An arginine on one helix of this target, a heavy-metal resistance protein from Flavobacteriaceae, sat where a nonpolar patch met a cluster of charges. The starting design, a 66-residue minibinder, lay across this site using its first and third helices.

Target sequence (possibly one domain of the protein): MKNILAVLVLFISFSAMGQDTHLQISSDEMQEKAKTITDKYVDALGLRAKQELLFRKKVEEYLIREQEIKENNEGEDMLNKMVALRQNEAAEMGDILTRIQLEKYKEIRPDIQPLARIKQ

Starting binder: SAELIKFLIKEFKGYVKYAAEENPEKRDEYLAIKEEAEKVLAKEGLSEEELYRVLVDAFMKVMALQ

Folding the sequences together gives this model.
């Protein structure tokens, strides 16, 4: 009971730290995409179970923000916002990953998650 | 900043690879854009703002071909 409540409080606090309207559009599709992406990082980064969970939730949060940028922007303006988003994501991954893991994440992310999957 | 430019170079190379994998018939065109951008980026004396512009323009060229 108390352990379940502590977990729920942690989830609420985590959601509040990243909360905006983007959390309201989270879907099974975004959760599945986040899992697929995270799975590509697990072996390369050596993610432990708790890191993998936090990493996947962070990826999901940023997929939602990425979709909003693509829906509301185009061309160079969209690219600039995507660049800023990717820098913010890497900064927040620093709270989840070790220093060595974070360096590897930054190295392999352009291959695993190409910045622009923009069809114009 | 110098870190932003390094970040963008890596992201551009990853995007070119992705574009070539998604549309192999345009691979030579994507690689030509990459090679031209790399030649300009290799010039000395470019400011960070000029380097950023080169990378953004190269991104936009690849995006226009998709």
């Amino acid at each position: 009971m108390k352990n379940i409540l502590a977990v729920l409080v942690l989830f609420i606090s985590f959601s509040a730290m990243g909360q905006d309207t983007h959390l309201q559009i989270s879907s099974d599709e975004m959760q599945e995409k986040a899992k697929t992406i995270t799975d590509k990082y697990v072996d390369a980064l050596g993610l432990r179970a708790k890191q993998e969970l936090l990493f996947r939730k962070k990826v999901e949060e940023y997929l939602i923000r990425e979709q909003e940028i693509k829906e509301n922007n185009e061309g160079e303006d969209m690219l600039n916002k995507m660049v800023a988003l990717r820098q913010n994501e890497a900064a927040e991954m620093g709270d989840i990953l070790t220093r060595i893991q974070l360096e590897k994440y930054k190295e392999i992310r352009p291959d695993i998650q190409p910045l622009a999957r923009i069809k114009q | 900043s110098a870190e932003l430019i390094k970040f963008l170079i890596k992201e551009f190379k990853g995007y070119v690879k992705y574009a070539a994998e998604e549309n192999p018939e345009k691979r030579d065109e994507y690689l030509a854009i990459k090679e031209e951008a790399e030649k300009v980026l290799a010039k000395e004396g470019l400011s960070e703002e000029e380097l950023y512009r080169v990378l953004v323009d190269a991104f936009m060229k690849v995006m226009a071909l998709q």

Every structure and outcome here reflects a computational prediction of the interface, with nothing measured at the bench. Swaps were all in the binder, and residues numbered above 66 belong to the target.

## E11Q

Glu11, on the binder's first helix, formed salt bridges with the target's Arg86 and Arg109 and touched Pro110 and Leu115. With glutamine there, predicted affinity decreased sharply. The binder could no longer be placed reliably. Glutamine has nearly the same shape but no charge, suggesting that the arginines needed a negative partner.

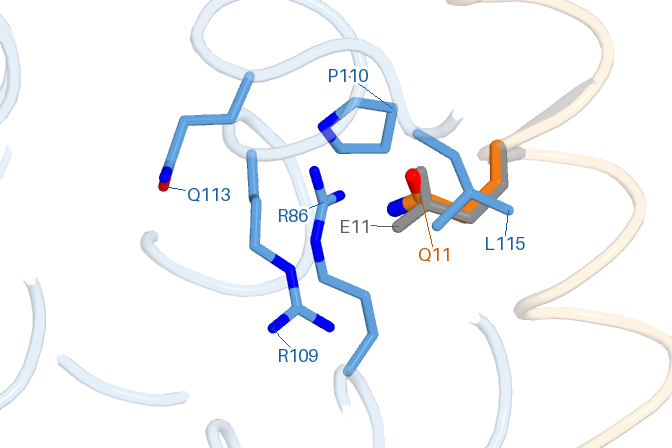
E11Q overlaid on the earlier pose near Arg86 and Arg109, with the old side chain gray, the new one orange and target residues blue. In every panel, a dashed line is a polar contact in that particular model; the description keeps to bonds found in a majority of the models.

## L8V

Leu8, also on helix 1, only grazed Val83. The valine variant ranked higher and became the best design so far. Val8 rested properly against Val83, although Glu11 lost its contact with Pro110. The shorter, branched side chain probably fitted this nonpolar spot more neatly.

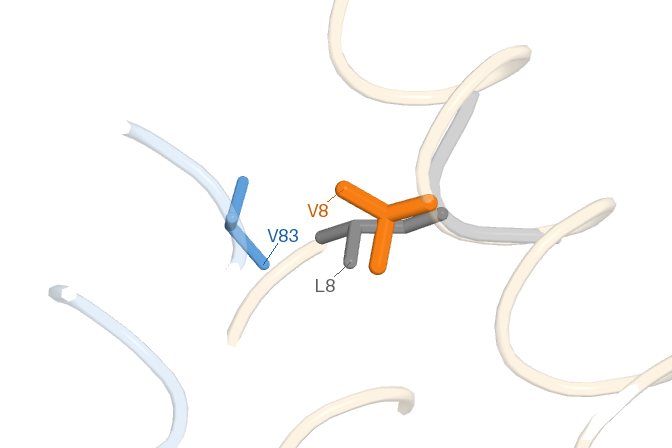
L8V beside the target's Val83.

## R53Q and M60L

On helix 3, Arg53 formed a salt bridge with Glu76, and Met60 touched Gly75. Predicted binding was stronger with both swapped, and the pair was carried forward. Gln53 hydrogen-bonded to Glu76, while Leu60 covered Gly75, Glu76 and Leu79. Nearby, the binder's Asp57 came close to the like-charged Glu76. Broader packing may have outweighed the lost salt bridge, but neither swap was tested alone.

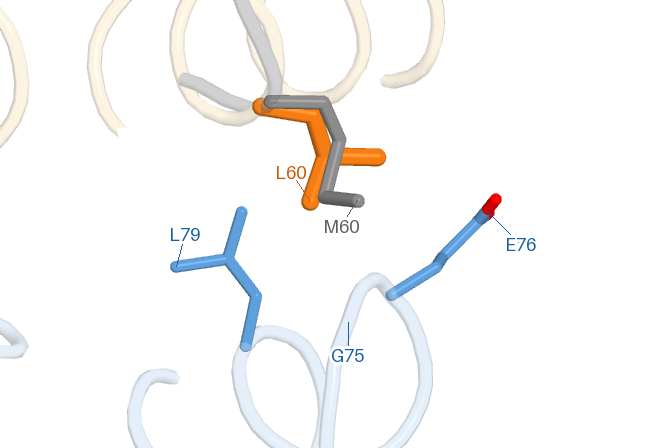
M60L with the target's Gly75, Glu76 and Leu79.

## K6R

Lys6, on helix 1, had no lasting contact with the target. Arginine in its place ranked lower. It made no steady contact either, and the binder's Leu4 and Tyr15 actually gained contacts, so the interface did not explain the drop.

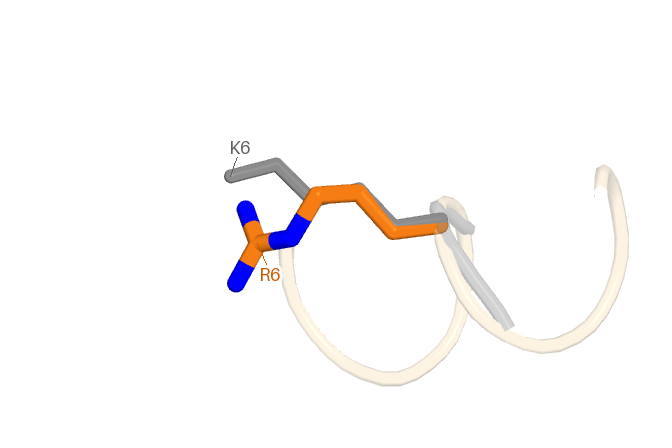
K6R, with no target residue near enough to draw.

## E11I and M63T

Glu11 still bridged the two arginines and touched Leu115, while Met63, on helix 3, lay against Met78 and Ala116. Swapping both made predicted binding much weaker. No dependable pose emerged. Losing the carboxylate could have been enough, as with E11Q, though the threonine's share was unknown.

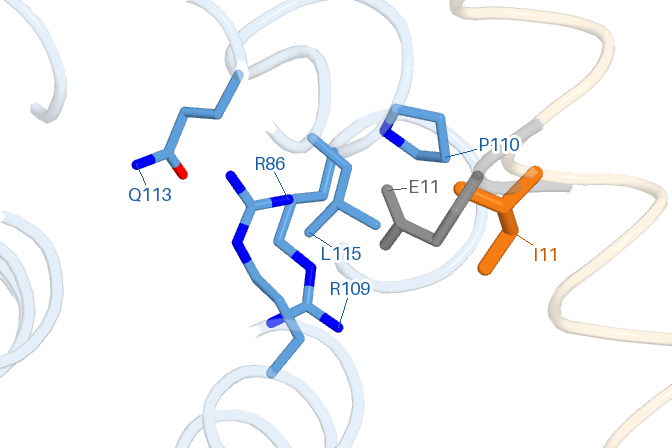
E11I overlaid on the earlier pose, near the target's Arg86, Arg109 and Leu115.

## Y18T

Tyr18, on helix 1, leaned on Pro114 and Arg117 in a target loop. Threonine brought a large decrease in predicted affinity. Thr18 kept only the Pro114 contact, and a new salt bridge from the binder's Glu22 to Arg117 did not compensate. A small side chain probably could not replace the ring's broad surface.

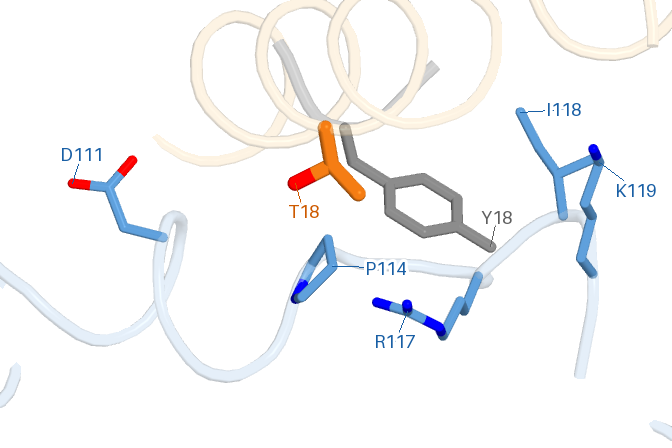
Y18T near the target's Pro114 and Arg117.

## L60R

Leu60 covered Gly75, Glu76 and Leu79. The arginine variant ranked far lower, and its placement was uncertain. Although Glu76 offered an opposite charge, this spot seemed to suit a nonpolar side chain better than a long, charged one.

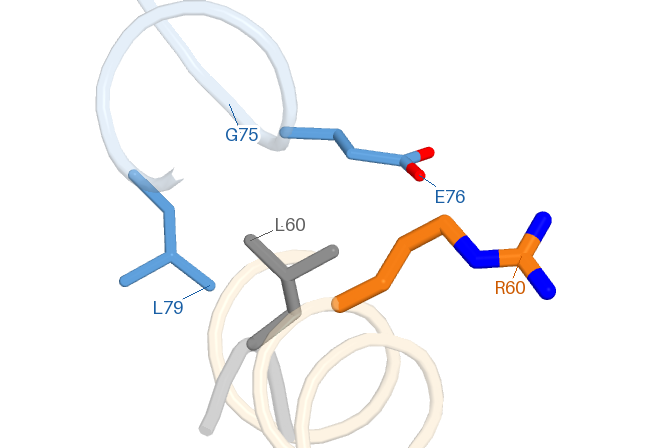
L60R with the target's Gly75, Glu76 and Leu79.

## F7M

Phe7, on helix 1, lay against Val83, Arg86 and Gln87. Predicted affinity increased with methionine, making this the best design so far. Met7 kept all three contacts, and the binder's Leu4 now reached Gln87. A flexible chain may have let the helices settle together more comfortably than the rigid ring did.

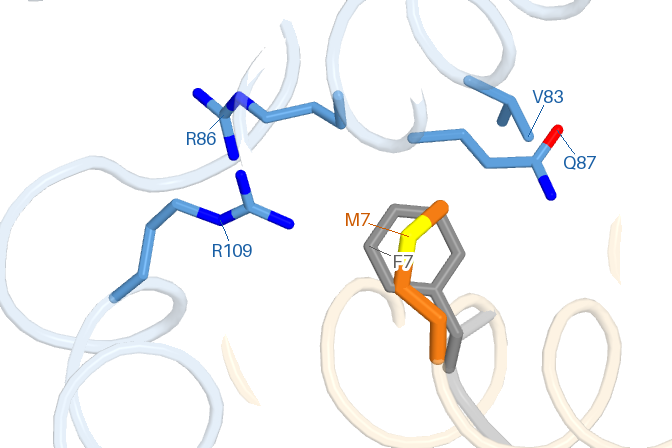
F7M among the target's Val83, Arg86, Gln87 and Arg109.

## F59M

Phe59, on helix 3, touched Leu79 and Leu115. Methionine left the ranking essentially unchanged and was not kept. Met59 held only Leu115, and the binder's Val56 also lost Leu79, but its Met63 picked up Met78 and Leu79. The gains and losses apparently balanced.

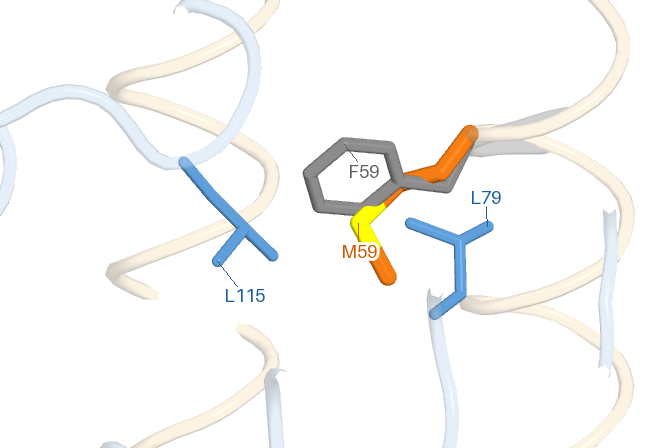
F59M with the target's Leu79 and Leu115.

## I9E

Ile9, on helix 1, did not consistently touch the target. Predicted binding was about the same with glutamate, so isoleucine stayed. Glu9 likewise remained clear of the interface, and a new salt bridge between the binder's Glu3 and Lys106 brought no evident benefit.

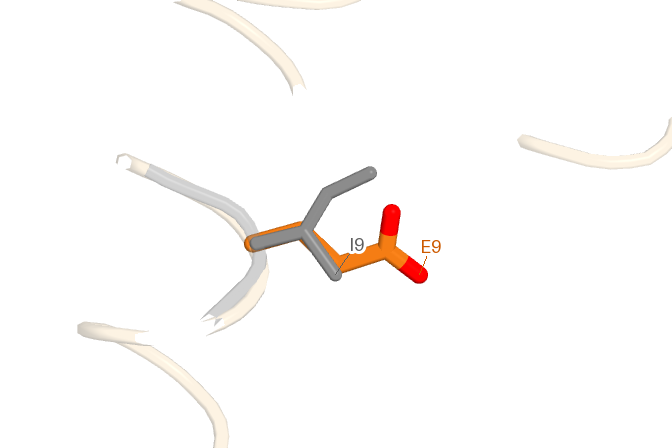
I9E, with no target residue within drawing range.

## A19S

Ala19 was another helix 1 residue without a steady partner on the target. The serine variant ranked about level and was set aside. Ser19 found no partner either, which probably explained why the added hydroxyl mattered so little.

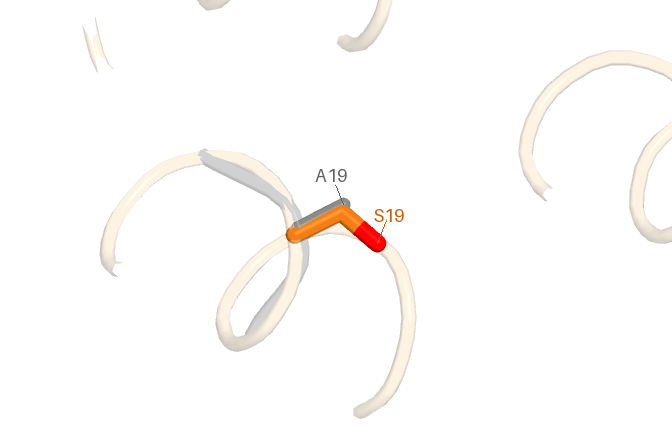
A19S, with no target residue close enough to show.

## F59M and L60H

Phe59 spanned Leu79 and Leu115, and its neighbor Leu60 met Gly75, Glu76 and Leu79. Together, the swaps greatly decreased predicted affinity. The binder had no well-defined position. Since F59M alone had been neutral, the polar histidine ring was the likelier cause.

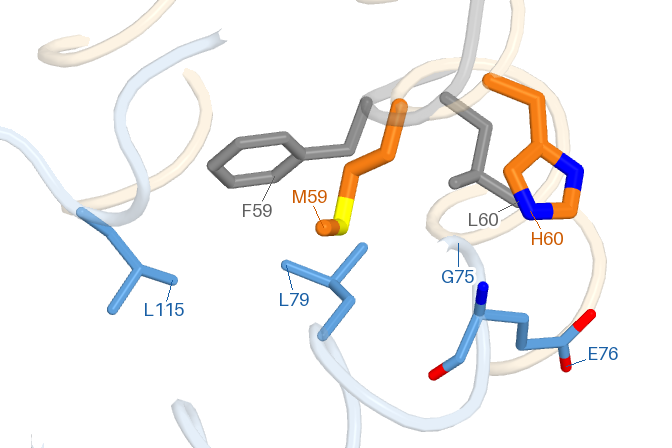
F59M and L60H overlaid on the earlier pose, with the target's Gly75, Glu76, Leu79 and Leu115.

## Y52L

Tyr52, on helix 3, hydrogen-bonded to Asn80. With leucine, predicted binding was far weaker. Leu52 had no persistent contact with the target. It lacked both the tyrosine's reach and its hydroxyl, and either loss could have mattered.

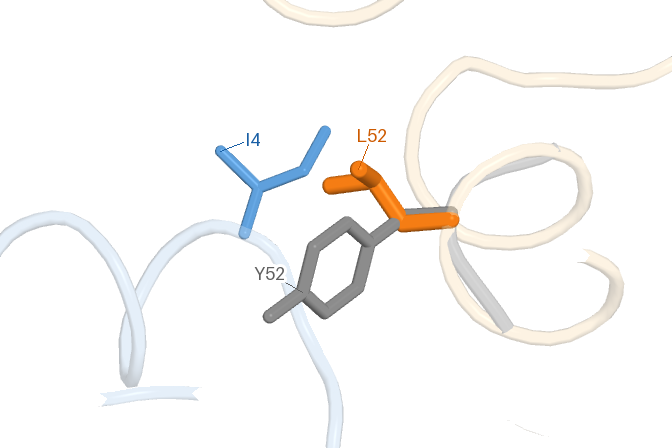
Y52L, with the old binder overlaid on the new pose and the target's Ile4 drawn.

## Y18K

Tyr18 at this stage rested on Pro114. Lysine there ranked much lower. Lys18 still touched the proline, but the binder shifted its pose. As with threonine, contact alone was not enough, suggesting that Pro114 favored a flat ring against it.

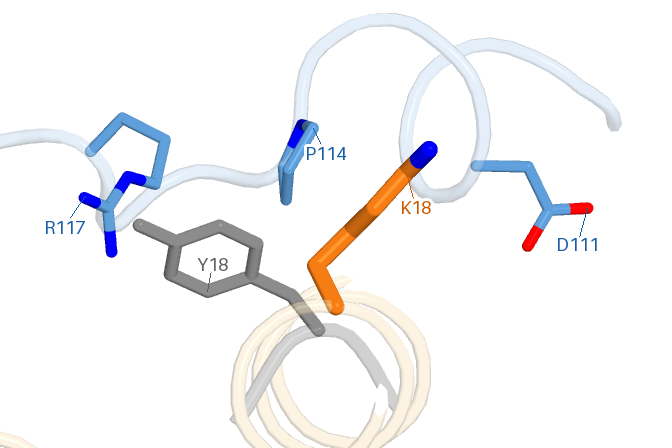
Y18K near the target's Asp111, Pro114 and Arg117.

## L60E and Q66Y

Leu60 sat over Gly75, Glu76 and Leu79, while Gln66, at the binder's tail, had no regular contact. Predicted affinity decreased steeply for the pair. Glu60 kept Gly75 and Glu76 and hydrogen-bonded to the latter's backbone, but it lost Leu79 and put two negative charges close together. Tyr66 just brushed Lys119. The glutamate looked the likelier cause, though it was not tested alone.

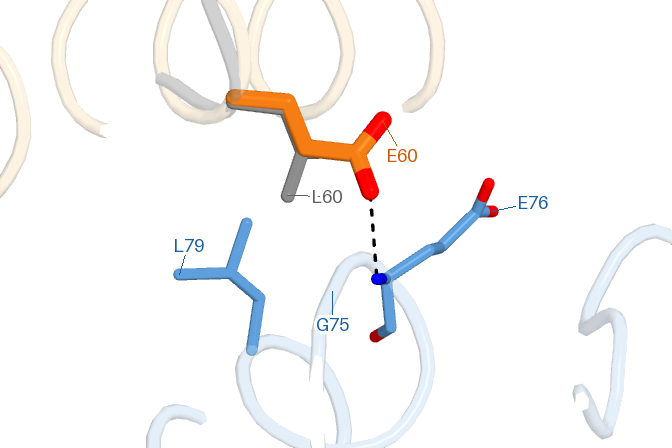
L60E, with the old binder overlaid on the new pose beside the target's Gly75, Glu76 and Leu79.

## K10M and F59M

Lys10, on helix 1, skimmed Lys106 and Pro110, and Phe59 touched Leu79 and Leu115. Predicted binding hardly changed with two methionines, and neither was kept. Met10 added only a glancing contact with Glu107, while Met59 repeated its earlier rearrangement around Leu79. Position 10 seemed too peripheral to contribute much.

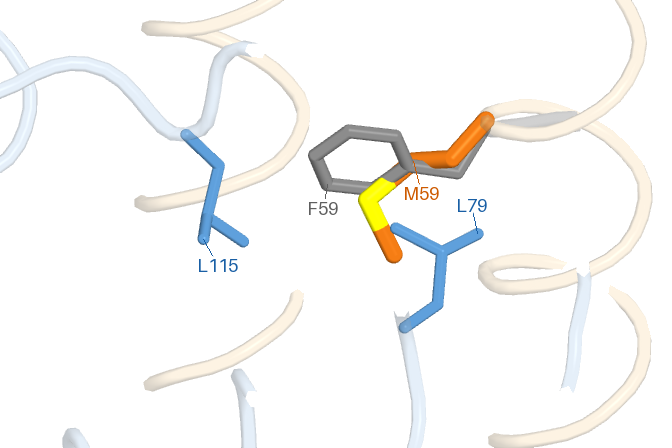
F59M between the target's Leu79 and Leu115.

## What the target wants

The best design overall carried F7M, L8V, R53Q and M60L. It ranked far higher than the start, and its interface was predicted with confidence.

Final binder: SAELIKMVIKEFKGYVKYAAEENPEKRDEYLAIKEEAEKVLAKEGLSEEELYQVLVDAFLKVMALQ

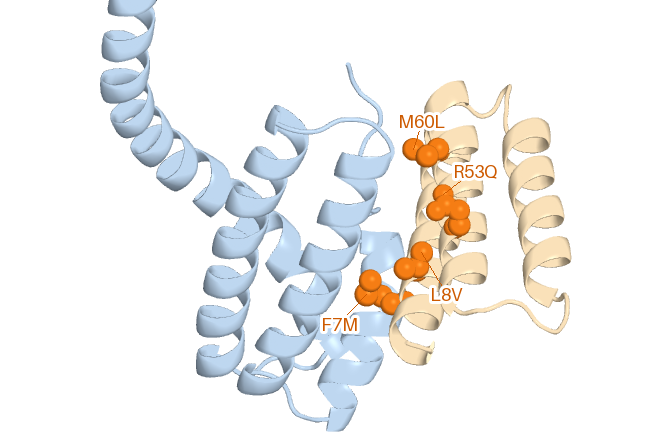
The final complex, with the target pale blue, the binder pale orange and side chains changed from the start as orange spheres.

On the binder's first helix, the predictions favor glutamate at 11 to pair with Arg86 and Arg109, tyrosine at 18 against Pro114, and moderately sized nonpolar residues, Met7 and Val8, around Val83. On the third helix, they favor Tyr52 reaching Asn80 and leucine at 60 over Gly75, Glu76 and Leu79. Leu60 was adopted together with Gln53, which hydrogen-bonded to Glu76. Position 59 accepted phenylalanine or methionine, and the swaps at 9, 10 and 19 made little difference.

The predictions argue against removing the charge at 11, replacing either of those two tyrosines with the nonaromatic residues tried, or putting a charged or polar side chain at 60. Arginine at 6 was also disfavored, for no visible reason.